# Tuning a minibinder for the ATP synthase epsilon chain

A phenylalanine stands on a strand of the ATP synthase epsilon chain from unclassified Eubacteriales, flanked by leucine and isoleucine side chains. This site is the target of a 72-residue minibinder that presents two helices. Structures and binding changes alike come from a computational model, not from measurement.

Target: MSDKKIRLQISTPDRDFYNGDVDMVVVKSVTGEMGILPHHLALATILDVGILKIKNENVEKQAVLNGGFMEIKNSVVSILTDSAEWPEEIDLERAKQAKERAEERLKMKDADIDFDRAEFALKKAINRIKNLENK

Starting binder: SVLKWMELLFRISMAVLYQIYEELHSKRSRGEPDEAVERERRRLFRAFGRRFGSLVDALEERLEEQEEEEEE

The predicted pose of the binder on its target:
């Protein structure tokens, strides 16, 4: 038990965001928040807008994780995402502008507006702002 | 590398699709109402499509950035 770790691998097209052995990972799936421990059953799922929490040796790190796919297999957790950011990487002004743009699109009563896409963009922007303000 | 990330995207997205299929099949086997299962199918495939599209968009952006760097 105490010797077992999860190998967590998180990547975007331009970088390896995280690669290491950790005690626990918490993510937001489209079916709810999940805590992942060593020997978790194999599964693959869609990630929702949320905060990634990485717990290792009584230290917790948090990051924005705004969607993607996750696979758990043989105590390896693989995450592919287009949107993973540490608190120090978040550009507050750009996040506020993205929020304003999404809000404007949601106010428009235009049949050409993809409200699902605009709502998702809004959730991502709010999540980034929230992460920067609190931890 | 970008190519390795593309290979992972393909493999993991297929694993996600298989998982969705298995979960929907399991719901039918447990006797959940057809309307509830169909509603969940639409929800999950819509969510899949949005995330897959977003990941492809990010890949395309990275490839464009890579082309610009090589032209310098």
């Amino acid at each position: 038990m105490s010797d077992k770790k999860i190998r967590l691998q998180i990547s975007t097209p331009d970088r390896d965001f995280y690669n290491g052995d950790v005690d626990m990972v918490v993510v937001k799936s489209v079916t709810g928040e999940m805590g992942i421990l060593p020997h978790h059953l194999a599964l693959a799922t869609i990630l929702d807008v949320g905060i990634l929490k990485i717990k290792n040796e009584n230290v917790e790190k948090q990051a924005v994780l705004n969607g993607g796919f996750m696979e758990i297999k043989n105590s390896v957790v693989s995450i592919l995402t287009d949107s993973a950011e540490w608190p120090e990487e978040i550009d507050l002004e750009r996040a506020k502008q993205a929020k304003e743009r999404a809000e404007e699109r949601l106010k428009m009563k235009d049949a050409d507006i993809d409200f699902d896409r605009a709502e998702f963009a809004l959730k991502k922007a709010i999540n980034r702002i929230k992460n920067l303000e609190n931890k | 590398s970008v190519l390795k990330w593309m290979e992972l995207l393909f493999r993991i997205s297929m694993a996600v699709l298989y998982q969705i299929y298995e979960e929907l099949h399991s719901k039918r086997s447990r006797g959940e109402p057809d309307e509830a299962v169909e509603r969940e199918r639409r929800r999950l495939f819509r969510a899949f499509g949005r995330r897959f599209g977003s990941l492809v968009d990010a890949l395309e952006e990275r490839l464009e950035e890579q082309e610009e760097e090589e032209e310098e």

That phenylalanine is the target's Phe69. Each trial edits the working design, the best binder so far, and is compared with it.

1. How does Trp5→Phe/Arg11→His/Arg51→Met compare in affinity? Result: the prediction closely matches the starting design. Phe5 gives up tryptophan's hydrogen bonds, His11 loses the salt bridge to target Glu71, and Met51 loses the one to target Asp48. Phe5 and Met51 keep most of their nonpolar contacts, which may be enough. The working design stays.

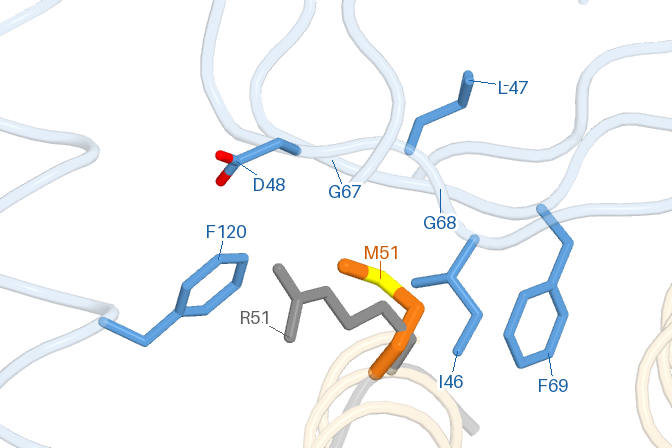
Arg51→Met near target Ile46, Asp48 and Phe69, with the old side chain gray, the new one orange and target residues blue. Dashes in these pictures mark polar contacts in a single prediction; the text goes by what most predictions agree on, which may be fewer bonds.

2. Which way does Arg11→Gln/Ala15→Glu/Val16→Ile/Leu55→Val move binding? Result: sharply downward, in the model. Ile16 keeps valine's partners, but the shorter Val55 no longer reaches target Phe69 or Thr81, and Gln11 drops the salt bridge. Thinner coverage of Phe69 is a plausible cause.

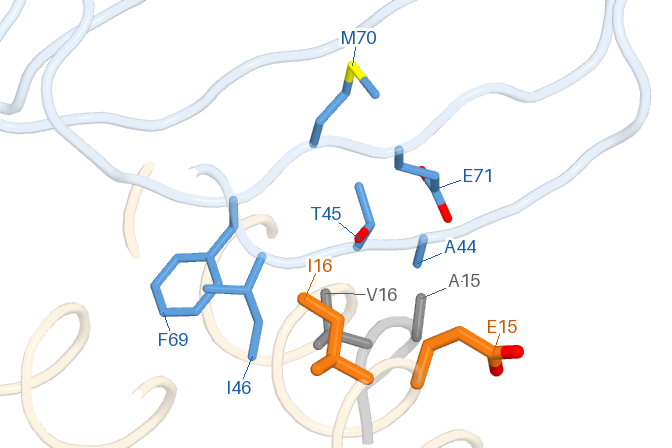
Val16→Ile and Ala15→Glu beside target Ala44, Ile46 and Phe69.

3. Is binding preserved with Ile12→His/Val16→Thr/Phe52→Val/Ala58→Arg? Result: no, predicted binding is greatly reduced. His12 hydrogen-bonds to target Ser78 and Arg58 pairs with target Asp14, but Thr16 loses target Ala44 and Thr45. The new bonds may not repay placing polar groups against a greasy surface.

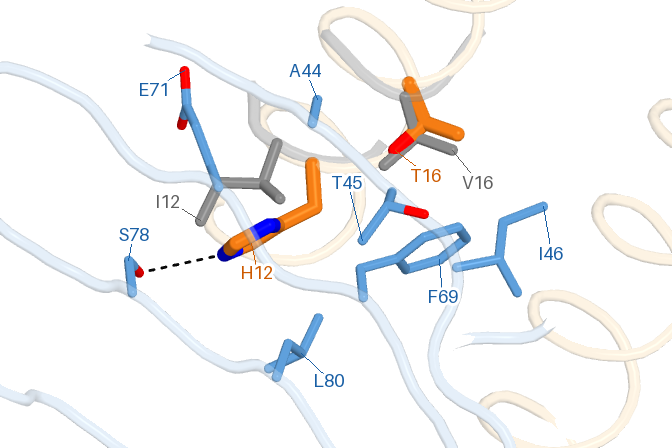
Ile12→His and Val16→Thr near target Ala44, Phe69 and Ser78.

4. Does Val2→Pro/Gln19→His/Ser54→Phe/Glu65→Arg improve affinity? Result: yes, computed affinity improves. On the second helix, Phe54 trades serine's hydrogen bond to target Asp82 for contact with the target's helical Asp116, Arg117 and Phe120. Arg65 adds a salt bridge to target Asp14, while His19 loses a hydrogen bond. The wider footprint probably helps, and all four edits enter the working design.

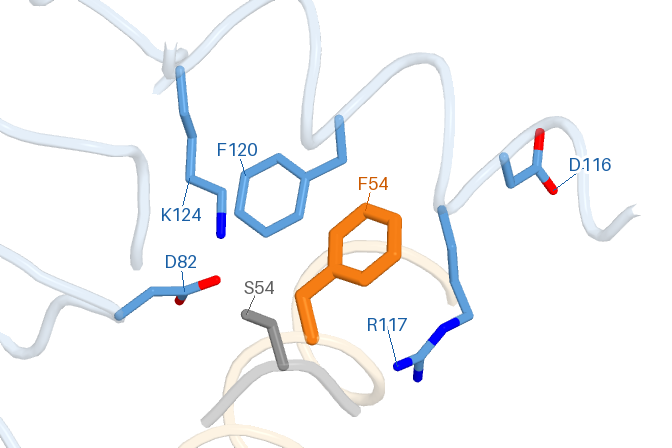
Ser54→Phe among target Asp82, Asp116, Arg117 and Phe120.

5. Would Leu9→Lys/Arg11→Lys/Phe52→Met/Phe54→Arg hurt the binder's grip? Result: yes, it is expected to weaken severely. Lys9 loses target Phe69, Lys11 fails to hold target Glu71, and Arg54 retains only target Phe120. Putting charges in place of two well-seated hydrophobic side chains looks costly.

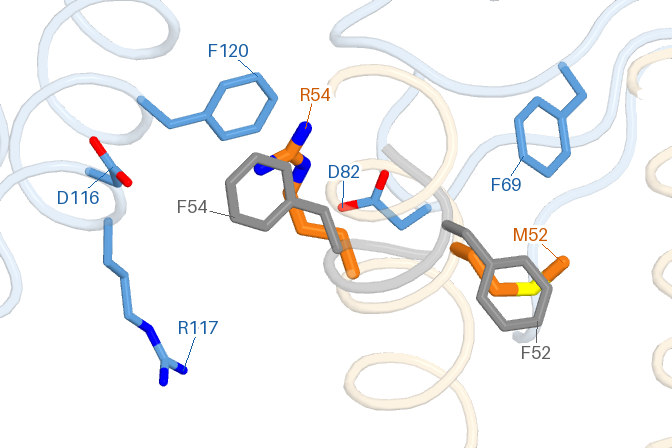
Phe54→Arg and Phe52→Met near target Phe69, Arg117 and Phe120.

6. How does Leu8→Arg/Leu9→Tyr/Phe52→Tyr/Arg62→Met measure up? Result: it is predicted to fall far short. Tyr52 only grazes target Phe69, and Met62 gives up the salt bridge to target Asp14. Arg8 and Tyr9 keep their partners but bring polar groups near target Leu80, possibly a poor match.

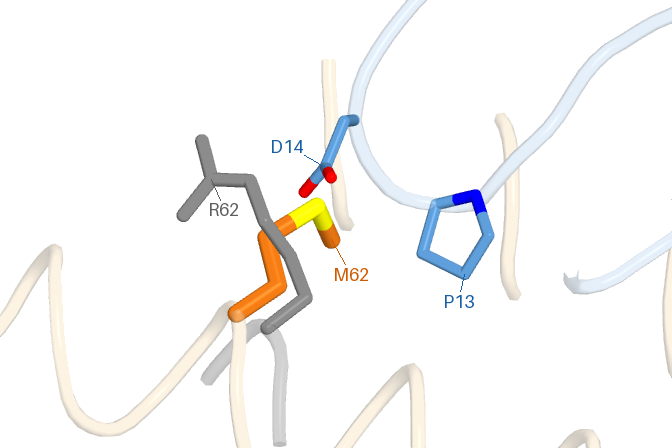
Arg62→Met beside target Pro13 and Asp14.

7. In which direction does Arg11→Met/Phe48→Tyr/Leu55→Lys shift binding? Result: steeply downward, by prediction. The model cannot place this variant reliably, so its contacts are unknown. The original Phe48 and Leu55 both rest against target Phe69, where a hydroxyl or charge could be hard to bury.

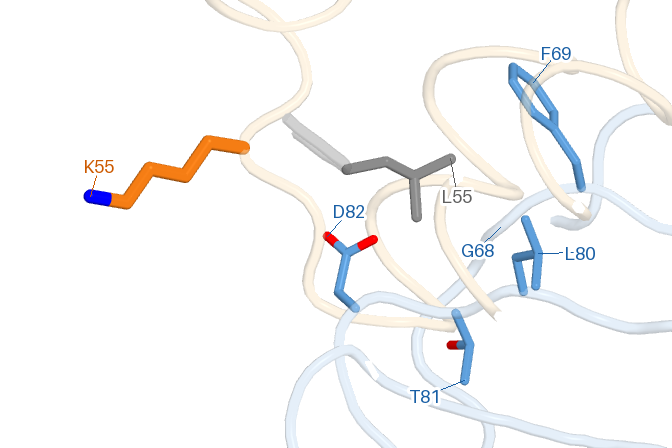
Leu55→Lys near target Phe69, Thr81 and Asp82, overlaid on the earlier design's pose.

8. Does binding survive Trp5→Phe/Arg51→Met/Phe52→His? Result: in the model, it is preserved and improved. Phe5 still covers target Pro13 and Leu80, Met51 lies along target Ile46 and Gly67 through Phe69, and His52 keeps touching Phe69. Elsewhere, binder Lys4 and Arg50 gain salt bridges to target Asp16 and Glu119. Phe5 and Met51 also appeared in the even outcome of trial 1, but the background differs, so His52 cannot claim the credit. All three edits are carried forward.

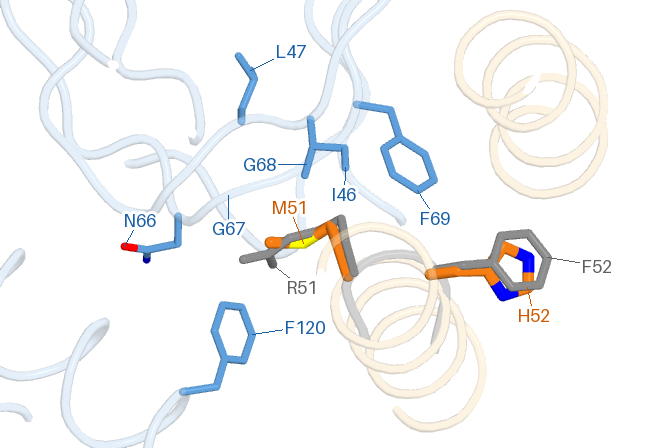
Arg51→Met and Phe52→His against target Ile46, Gly68 and Phe69.

9. Can Ile20→Leu/Arg43→Gly/Ala47→Asn raise affinity? Result: no, predicted affinity drops. All three positions merely brush the target, near its Val30, Thr31 and Ile46, so contacts explain little. Glycine and asparagine both favor helices less than the residues they replace, which might loosen the second helix.

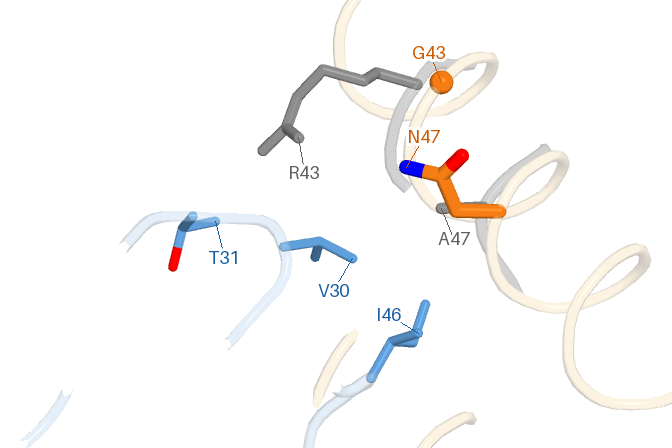
Ala47→Asn and Arg43→Gly near target Val30, Thr31 and Ile46.

10. Would Phe5→Met/Ile12→Leu/Arg50→Asn weaken the hold? Result: no, modelled binding stays about steady. Met5 touches only target Ser11, and Asn50 loses the salt bridges to target Asp116 and Glu119. Leu12 keeps isoleucine's partners and adds target Ile79, perhaps compensating. The edits are not kept.

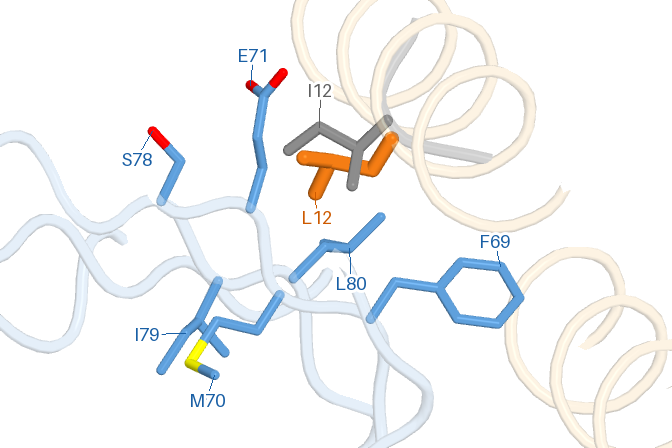
Ile12→Leu against target Phe69, Ile79 and Leu80.

11. Where does Phe5→Leu/Leu55→Lys/Ala58→Gly stand against the working design? Result: far below it in predicted affinity. No dependable bound structure emerges. Lys55 recurs from trial 7, again replacing a leucine that spans target Phe69, Thr81 and Asp82, though helix-loosening Gly58 could also contribute.

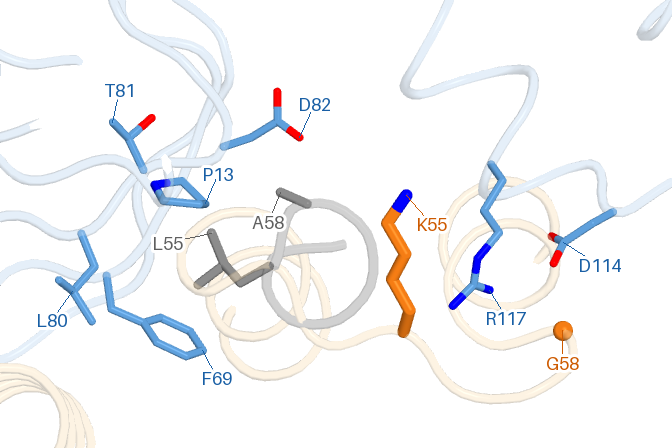
Leu55→Lys and Ala58→Gly near target Phe69 and Asp82, overlaid on the earlier design's pose.

12. Does Phe5→Lys/Ser13→Ile/Phe54→Arg/Leu59→Ile send binding up or down? Result: down, according to the model. Lys5 gains backbone hydrogen bonds and a salt bridge to target Asp16, but leaves target Pro13 and Leu80. Arg54 again keeps only target Phe120. Ile59 settles against Pro13, apparently too little to make up for two lost rings.

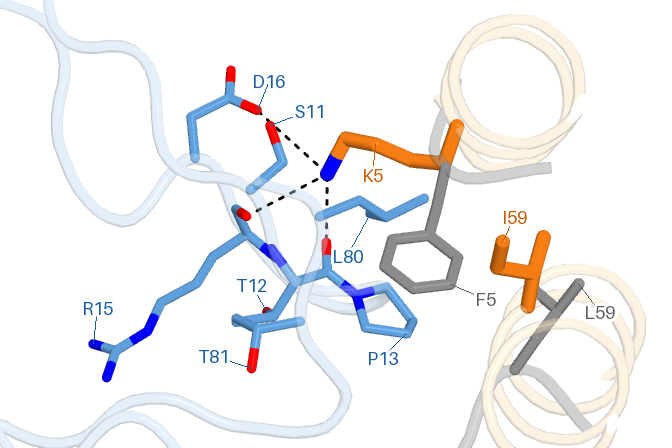
Phe5→Lys and Leu59→Ile near target Pro13, Asp16 and Leu80.

13. Is binding retained with Leu9→Val/Met51→Arg/Phe54→Tyr/Leu59→Asp? Result: no, the prediction is far weaker. The variant's position on the target is too uncertain to read contacts. Earlier working designs carried Arg51, so suspicion leans toward shortening Leu9, which touches target Phe69, or putting a charge near target Pro13.

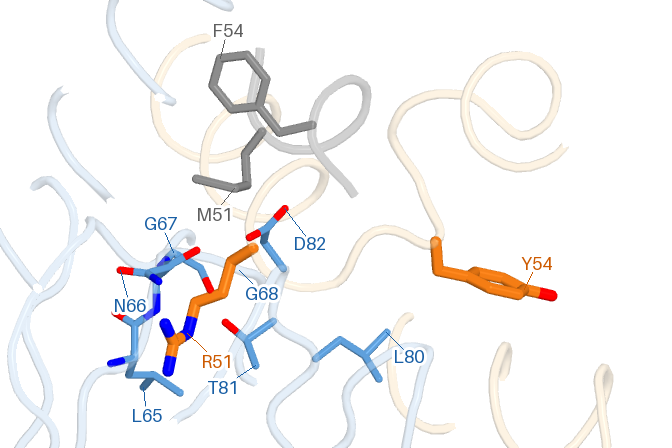
Met51→Arg and Phe54→Tyr near target Gly67, Gly68 and Asp82, overlaid on the earlier design's pose.

14. Does Ala15→Leu/Val16→Phe/Met51→Gln strengthen affinity? Result: no, computed affinity falls a long way. Gln51 keeps methionine's partners and hydrogen-bonds to the backbone of target Gly68. Phe16 swaps target Phe69 for Ile46, and binder Ser13 also loses Phe69, so the bulkier ring may be displacing the first helix.

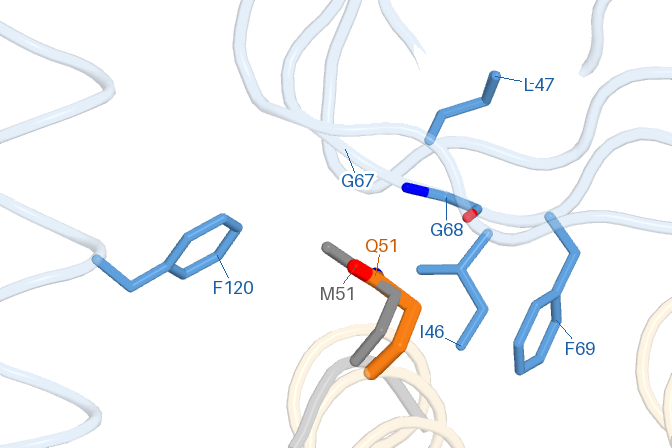
Met51→Gln beside target Ile46, Gly68 and Phe69.

15. Would Ile12→His/Ile20→Ala/Leu55→Arg/Arg65→Glu loosen the grip? Result: yes, drastically so in the prediction. The model finds no trustworthy complex. Two nonpolar neighbors of target Phe69 turn polar, and Glu65 puts a like charge where arginine paired with target Asp14; either change could be damaging.

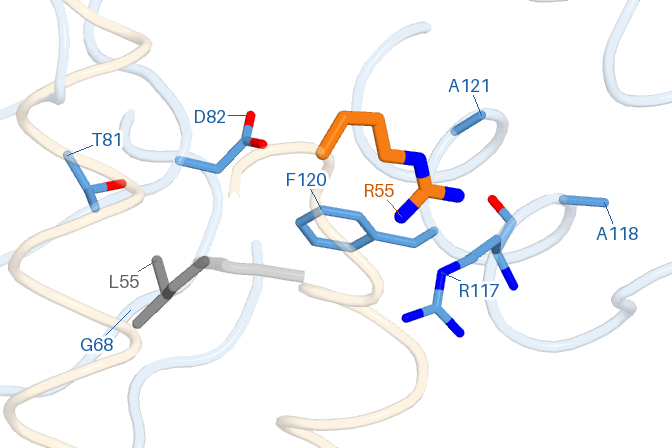
Leu55→Arg near target Gly68, Asp82 and Arg117, overlaid on the earlier design's pose.

16. How does Phe5→Tyr/Leu9→Val/Arg43→Leu/Met51→Ile compare? Result: its modelled affinity is much lower. Tyr5 adds a hydrogen bond to the backbone of target Thr81, and Ile51 trades target Gly67 for Phe120. However, Val9 and binder Ile12 both lose target Phe69, which again suggests that covering this ring matters more than an extra hydrogen bond.

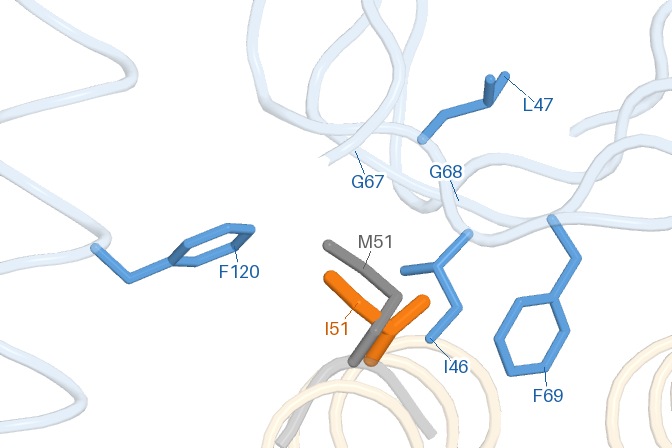
Met51→Ile near target Gly67, Phe69 and Phe120.

17. What does Ile12→Phe/Phe54→Tyr/Glu71→Arg do to binding? Result: no clear change is predicted. Phe12 keeps isoleucine's partners and extends to target Ser78 and Ile79. Tyr54 retains the contacts on the target's helix and hydrogen-bonds to its Asp116 backbone, while binder position 71 stays clear of the interface. Both rings seem tolerated, but the working design stays.

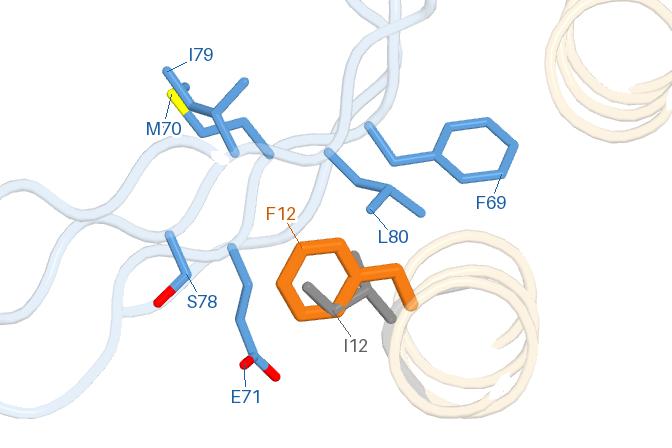
Ile12→Phe against target Phe69, Ser78, Ile79 and Leu80.

The best design comes from trial 8 and is predicted to bind far better than the start. It carries Val2→Pro/Trp5→Phe/Gln19→His/Arg51→Met/Phe52→His/Ser54→Phe/Glu65→Arg.

Final binder: SPLKFMELLFRISMAVLYHIYEELHSKRSRGEPDEAVERERRRLFRAFGRMHGFLVDALEERLERQEEEEEE

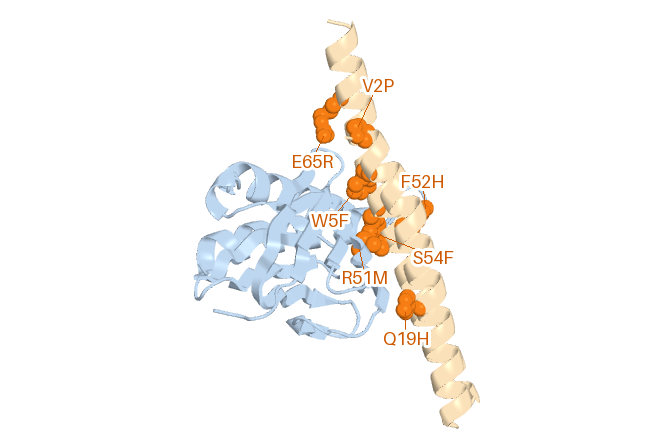
The final complex, with the target pale blue, the binder pale orange and side chains that differ from the start as orange spheres.

What does this target want? Because the edits came in groups, each preference is an inference. The predictions favor a largely nonpolar cover over target Phe69 and Leu80, built from binder Leu9, Val16, Phe48, Met51 and Leu55, with isoleucine, leucine or phenylalanine at 12. Histidine suits 52 in this setting. Beyond that core, they favor phenylalanine at 5 against target Pro13 and an aromatic ring at 54 against target Phe120.

Charges fit best around the rim, where binder Lys4, Arg11, Arg50, Arg62 and Arg65 meet the target's acidic residues, although some of these pairings appear dispensable. Avoid charges at 9, 54 and 55, histidine at 12, shorter side chains at 9 and 55, and extra bulk or polarity at 16. In these predictions, a new hydrogen bond seldom makes up for lost contact with target Phe69.